Nanobody substitutions against a YCII-related protein

The nanobody covers a mostly helical surface of its target, a YCII-related domain-containing protein from Pseudomonadota. Alanines, a histidine, a serine and a loop proline lie there among several acidic side chains. All structures and outcomes here come from computer prediction, and none has been confirmed by experiment.

Target sequence: MPFSAPYVLIASMDVALEHERLFNEIYDEHAAHLASVPGVRKVTRMKGQPFRIRIGGELVPMPEPDPIYTAIYEIDDPKVLESEAWAEACEAGRWASEIRQHTRNRKHHIYKISPSEREFSILHTITY

Starting nanobody sequence: EVQLVESGGGLVQAGGSLRLSCVASGITVSTSSLAWYRQPPGNERDWVATIFRRFATYADSVKGRFTVSRDNAKNTLYLQMNSLEPEDTATYYCWDVLKKIWGQGTLVTVSS

Predicted complex (target, then binder):
Amino acid sequence: MPFSAPYVLIASMDVALEHERLFNEIYDEHAAHLASVPGVRKVTRMKGQPFRIRIGGELVPMPEPDPIYTAIYEIDDPKVLESEAWAEACEAGRWASEIRQHTRNRKHHIYKISPSEREFSILHTITY
Amino acid sequence: EVQLVESGGGLVQAGGSLRLSCVASGITVSTSSLAWYRQPPGNERDWVATIFRRFATYADSVKGRFTVSRDNAKNTLYLQMNSLEPEDTATYYCWDVLKKIWGQGTLVTVSS
């Protein structure tokens, strides 16, 4: 299912290699708290991958993203990120004490989701 | 191991009230992110409410009628349901957001 919220926050970062397993465990806890904040609809975590793509008749290699870890937050409004609930969820659990200091290269961006008329897909068989 | 056990469902007339309980073990309710879902007969599970610390969020269809609360001493999450309507008929589930564990559910039937 594509995004159901009007906005997405794309939060990306790297982690020191020796802490990667702990990072993923604690980030799952962190994400669950953030998903429970009023105005957050869904949180999805992912790790970037390199790939190849055909462009102009050529198969072009593309590097993995920089930073490599991304969490996508589907949110009702950018003001959710200014809320007291968001602030408390950010500090809840083991994130702030055990893993935050091992993360680096933070790049966070927010996007407004385009109206539905700018969505294109082959959704169904049309029956007349 | 995490277990969630719902209770308090039953048959109630429209306009009535019920309080559902979700007794937890293996987690601490006061520090957990927990939710209520419901599954109407023959339908998918629908989100009802979520609680994180003092912050609660409700589906539009239940705002003003349903209230989530906790009793930390009993490690229990509650759903107080007021002004019940036949459309509230469903099996109600407690859910742990982090552990992704469901309870067994408790049936609420609202008759007209």

Residues are numbered sequentially along each chain, without an antibody numbering scheme. At the start, the binder's CDR1 hydrogen-bonds through S33 to target H33 and S36. CDR2 supplies packing contacts, plus salt bridges from R53 to target E88 and from R54 to target E84 and E88. CDR3 rests against target D28, E29 and A32. Each step makes one substitution in the binder and is compared with the incumbent, the best design so far.

1. Problem: What does T50->Q do in CDR2? Solution: The variant is predicted to bind more weakly. Threonine rests against target S36, whereas with glutamine the model finds no reliable placement for the binder. The longer side chain may not fit here, and T50 stays.

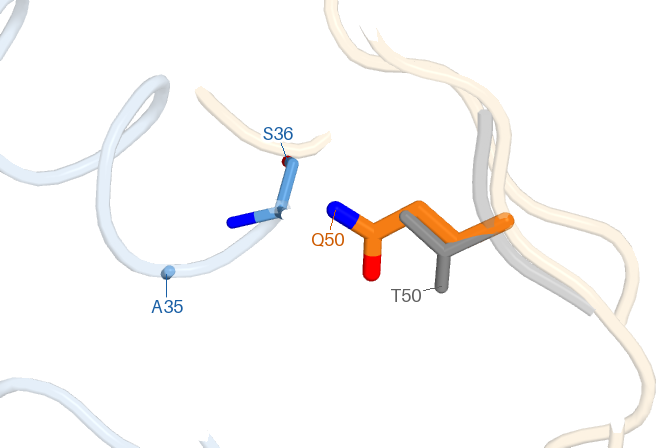
T50->Q overlaid on the earlier pose near target A35 and S36, with the old side chain gray, the new one orange and target residues blue. Throughout, dashed lines are the polar contacts of just the one model drawn; the discussion ignores those that don't recur across predictions.

2. Problem: How does F55->Y, also in CDR2, fare? Solution: By the model, it is less likely to bind. Phenylalanine lies against target P38, E84, A85 and E88, while the tyrosine variant has no dependable pose. The added hydroxyl may crowd the site or be hard to bury, so F55 remains.

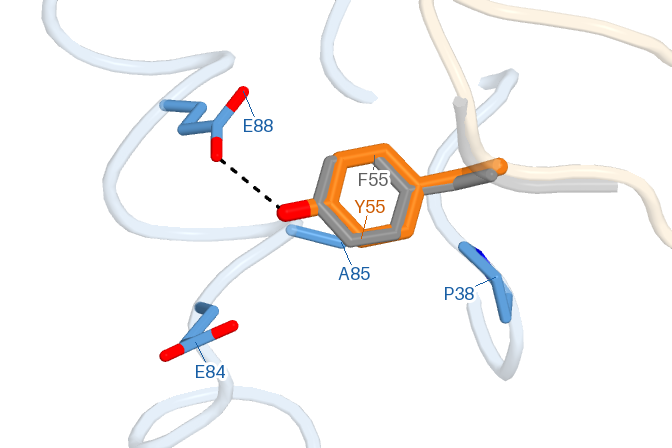
F55->Y with target P38, E84, A85 and E88.

3. Problem: What follows from T57->S in CDR2? Solution: Tighter binding is predicted, and this variant becomes the incumbent. Both residues touch target P38, so the contacts do not explain the gain. Perhaps shedding a methyl group while keeping the hydroxyl eases the fit against the proline ring.

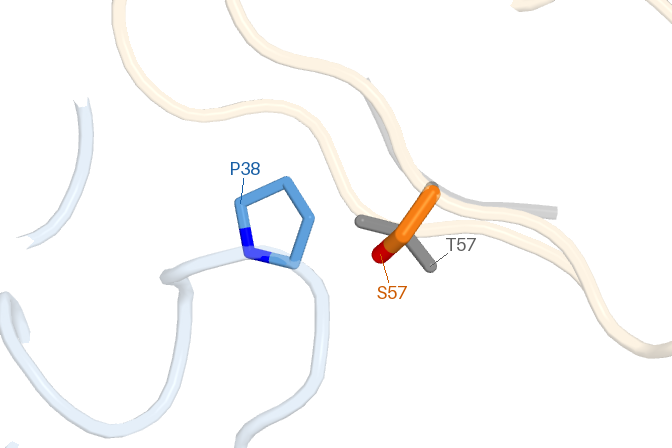
T57->S beside target P38.

4. Problem: What about S57->G at the same position? Solution: The design is predicted to bind more weakly, so serine stays. Glycine only grazes target P38, and other contacts shift. Binder F52 trades target E88 for A85, binder V97 trades A32 for A35 and S36, and binder T50 loses S36. A side chain at 57 may help hold the interface in place.

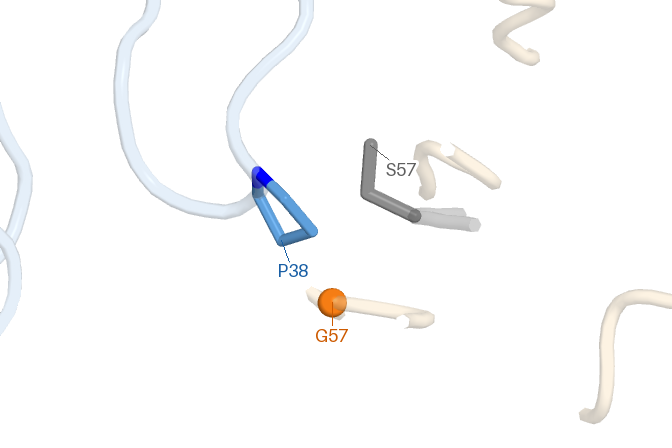
S57->G beside target P38.

5. Problem: How does CDR2 take T50->L? Solution: The model rates this variant far less likely to bind. Threonine's contact with target S36 gives way to an uncertain pose for the whole binder. Leucine, like glutamine, is probably too large for the space, and T50 is kept.

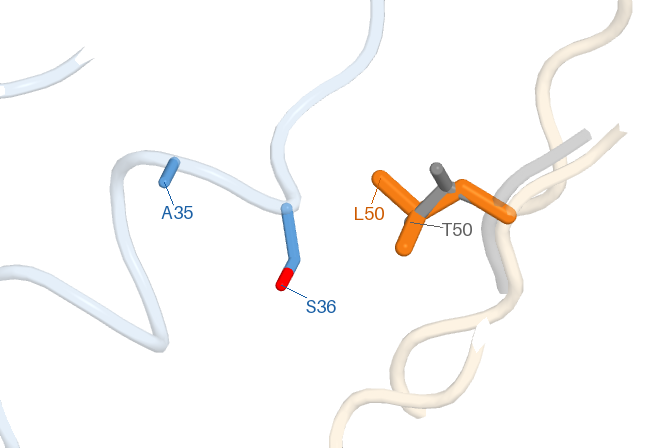
T50->L near target A35 and S36.

6. Problem: What is the effect of L98->N in CDR3? Solution: Predicted binding is much weaker. Leucine lies against target E29 and A32, but with asparagine no convincing complex emerges. A polar amide seems a poor replacement for hydrocarbon next to the alanine's methyl group. The incumbent stands.

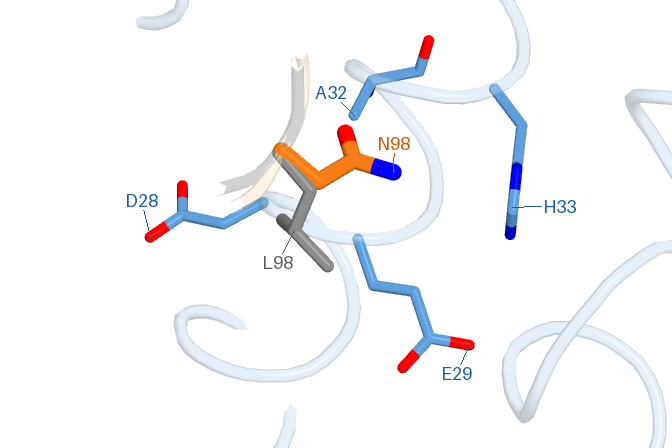
L98->N overlaid on the earlier pose near target D28, E29, A32 and H33.

7. Problem: What happens with F55->M in CDR2? Solution: This variant is far less likely to bind, by the model, and is set aside. Its pose is unresolved. Methionine is hydrophobic but flexible, and presumably cannot replace the flat ring that spans target P38, E84, A85 and E88.

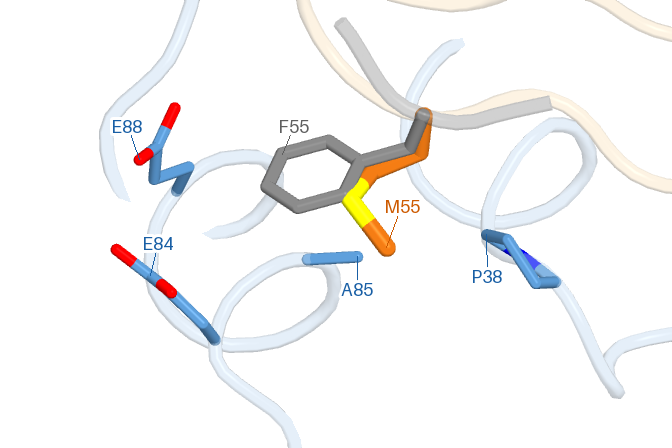
F55->M overlaid on the earlier pose near target P38, E84, A85 and E88.

8. Problem: Where does T50->S leave the design? Solution: It is predicted to bind more weakly, and threonine is retained. Serine loses the contact with target S36 and makes no other lasting one. Binder S33 gains hydrogen bonds to target H33 and the backbone of A32, and binder L98 reaches target D28, yet these do not compensate. Threonine's methyl group apparently fills useful space.

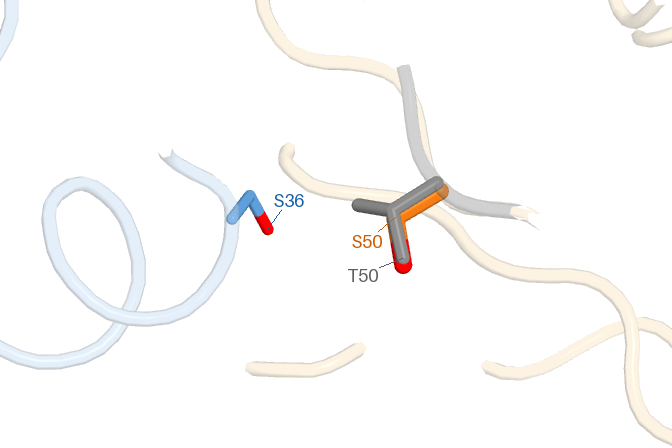
T50->S beside target S36.

9. Problem: How does F52->K in CDR2 compare? Solution: Much weaker binding is predicted. Phenylalanine bridges two stretches of the target, touching H33 and S36 in one and E88, A89 and A92 in the other. With lysine, the binder cannot be placed reliably. Despite the nearby glutamate, a charged chain probably suits this alanine-lined spot poorly, so F52 stays.

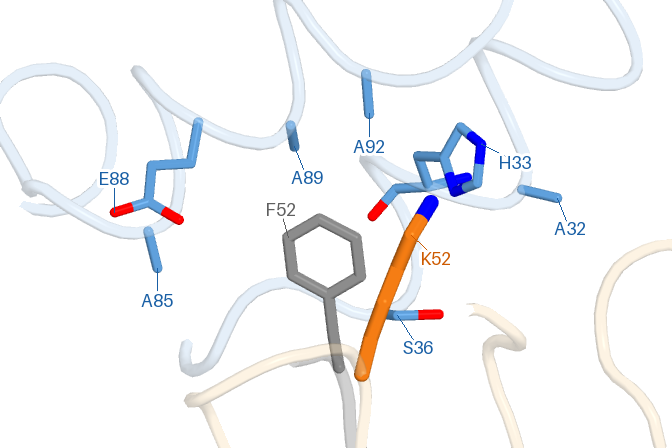
F52->K overlaid on the earlier pose among target H33, S36, E88, A89, A92 and their neighbors.

10. Problem: What comes of S57->W in CDR2? Solution: By the model, binding becomes far less likely. Serine sits against target P38, whereas tryptophan leaves the pose in doubt. Its double ring is probably too bulky beside this target loop, and the incumbent is unchanged.

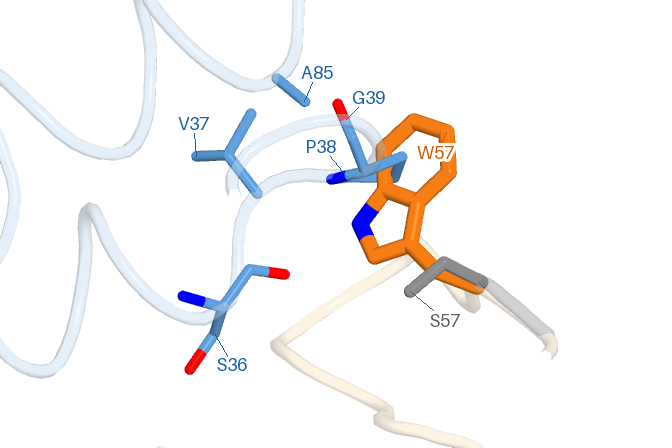
S57->W overlaid on the earlier pose near target S36, V37, P38, G39 and A85.

11. Problem: What does V97->Y do in CDR3? Solution: The variant is predicted to bind much more tightly and becomes the incumbent. Valine touches only target A32, while tyrosine covers A32, A35 and S36. These small helix residues plausibly leave room for a broad ring to lie flat, which seems to outweigh binder L98 losing its contact with target E29.

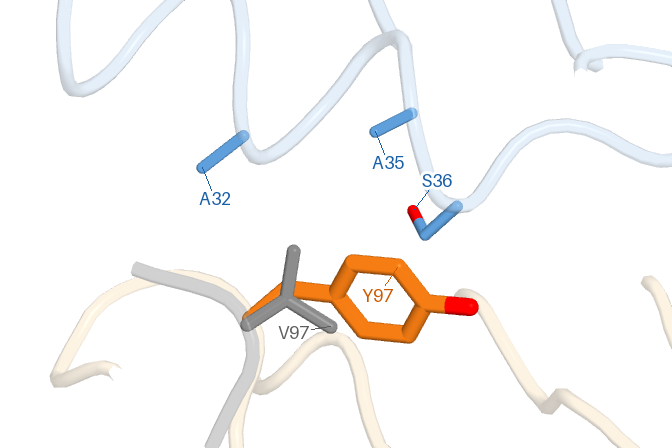
V97->Y with target A32, A35 and S36.

12. Problem: How does S30->E in CDR1 fare? Solution: The design is predicted to bind about as tightly as before. Neither residue makes a persistent contact with the target, which probably explains why the added charge matters little. The substitution is not carried forward.

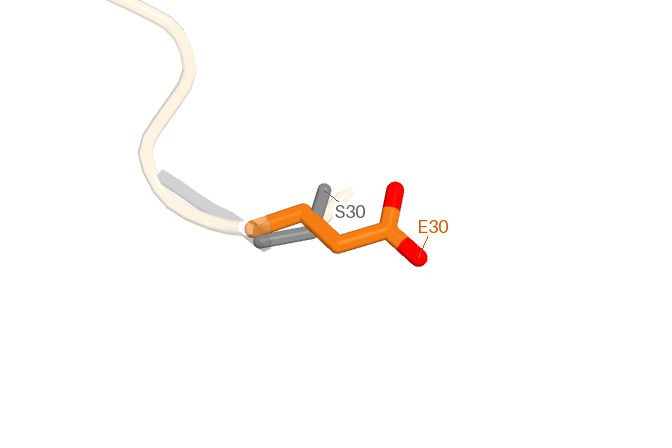
S30->E, with no target residue near enough to be drawn.

13. Problem: What follows from L98->I in CDR3? Solution: Predicted binding is essentially unchanged, so leucine stays. In this incumbent, leucine touches target A32 and H33, and isoleucine keeps both while adding E29. The two hydrophobic side chains are the same size, and the extra contact brings no clear benefit.

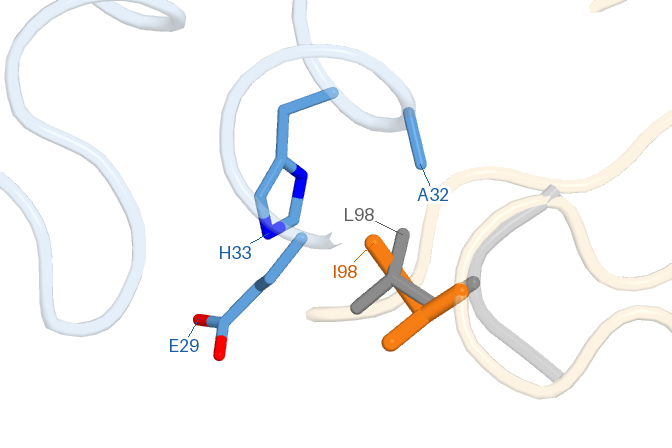
L98->I with target E29, A32 and H33.

14. Problem: What about F55->L in CDR2? Solution: The model makes this variant far less likely to bind. The binder adopts a different pose, with leucine against target A32 and H33 instead of P38, E84, A85 and E88. Together with the tyrosine and methionine results, this suggests that the original site needs an unmodified phenyl ring. F55 is kept.

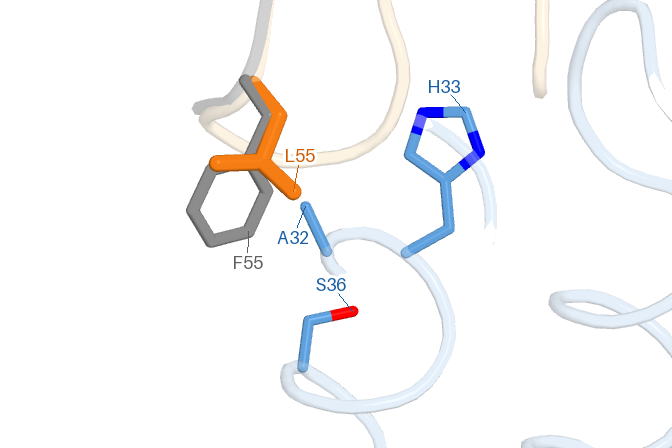
F55->L near target A32, H33 and S36, with the old binder overlaid on the new pose.

15. Problem: What is the effect of Y97->T in CDR3? Solution: The design is predicted to bind much more weakly, and tyrosine remains. Threonine keeps target A32 but loses A35 and S36. It is about the size of the original valine and has the same short reach, which supports the idea that covering the helix is what counts.

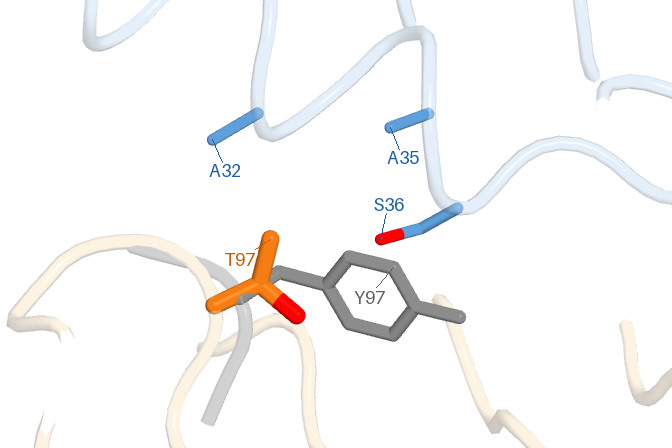
Y97->T with target A32, A35 and S36.

16. Problem: How does CDR2 take S57->V? Solution: Binding is far less likely, by the model. Serine's contact with target P38 is replaced by no trustworthy pose. Valine resembles the tolerated threonine in shape but lacks its hydroxyl, so polarity seems to matter here as well as size. S57 stays.

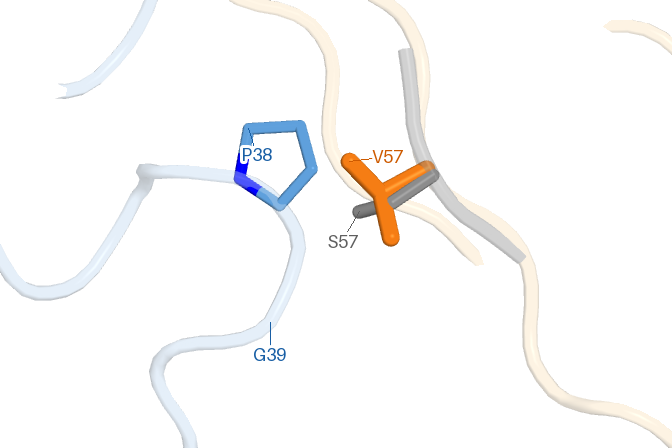
S57->V overlaid on the earlier pose near target P38 and G39.

17. Problem: What happens with L98->V in CDR3? Solution: The variant is predicted to bind more tightly and takes over as the incumbent. Valine keeps target A32 and H33 and adds E29. Meanwhile binder S33 gains packing against target H33, and binder F52 gains target A92 but loses S36. Isoleucine also reaches E29, so that contact alone does not explain the gain. The shorter hydrophobic side chain may let the surrounding loops settle better.

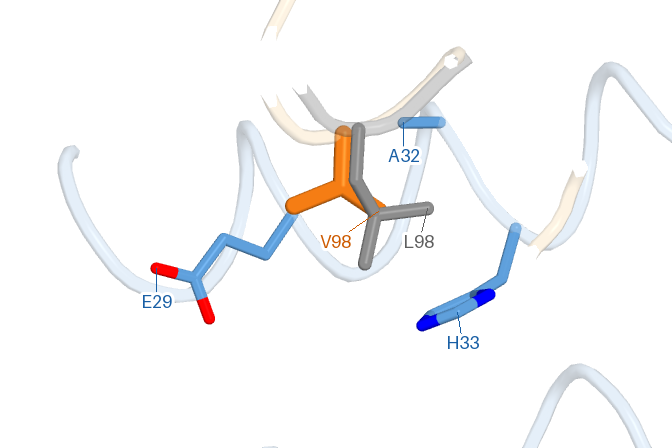
L98->V with target E29, A32 and H33.

18. Problem: How does S33->V in the binder's CDR1 compare? Solution: Much weaker binding is predicted, so serine is retained. Valine touches target H33 and S36 but cannot make serine's hydrogen bonds to them. Binder F52 also loses target E88, binder Y97 loses S36, and binder V98 loses A32. The missing hydroxyl and added bulk probably both disturb the fit.

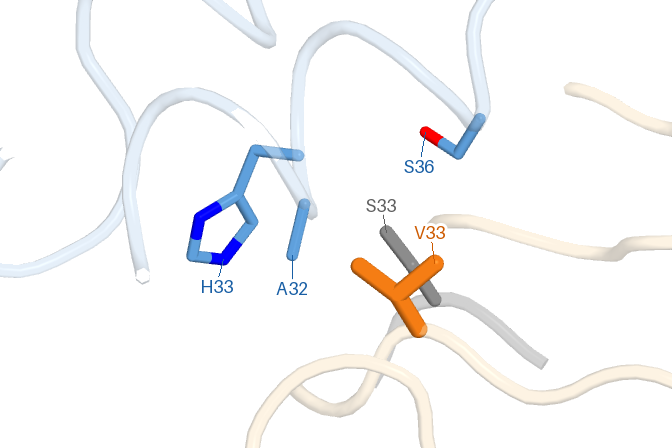
Binder S33->V with target A32, H33 and S36.

19. Problem: What comes of F52->S in CDR2? Solution: It is far less likely to bind, by the model. Phenylalanine rests on target E88, A89 and A92, while the serine variant has no credible pose. As with lysine, losing the large nonpolar ring is the likely cause, and the incumbent stands.

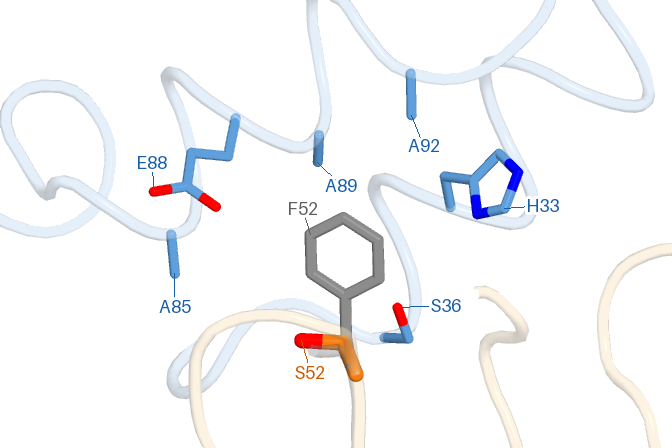
F52->S overlaid on the earlier pose among target H33, S36, A85, E88, A89 and A92.

The best design overall comes from step 17 and carries T57->S, V97->Y and L98->V. It is predicted to bind much more tightly than the starting nanobody, and its interface is modelled with confidence.

Final sequence: EVQLVESGGGLVQAGGSLRLSCVASGITVSTSSLAWYRQPPGNERDWVATIFRRFASYADSVKGRFTVSRDNAKNTLYLQMNSLEPEDTATYYCWDYVKKIWGQGTLVTVSS

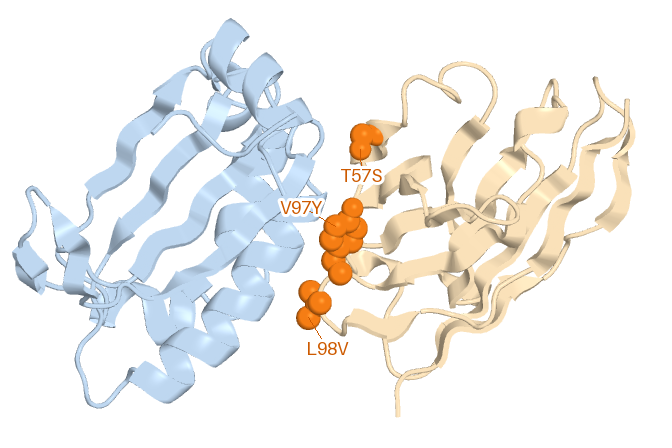
The whole final complex, with the target pale blue, the binder pale orange and the side chains that differ from the start as orange spheres.

Against this target, the predictions favor aromatic rings at three binder positions. F52 lies on target E88, A89 and A92, F55 spans target P38, E84, A85 and E88, and Y97 covers target A32, A35 and S36. Binder position 98 does best with a compact hydrophobic valine against target E29, A32 and H33.

They also favor small hydroxyl-bearing residues around those rings: binder S33 hydrogen-bonding to target H33 and S36, T50 against target S36, and S57 against target P38. Binder R53 and R54 keep their salt bridges to the target's glutamates, although no step tests their contribution.

The changes to avoid, by the model, are added bulk at binder positions 50 and 57, trimming them to serine and glycine respectively, and valine at 33 or 57. Also disfavored are lysine or serine at 52, a short side chain at 97, asparagine at 98, and even close substitutes for F55.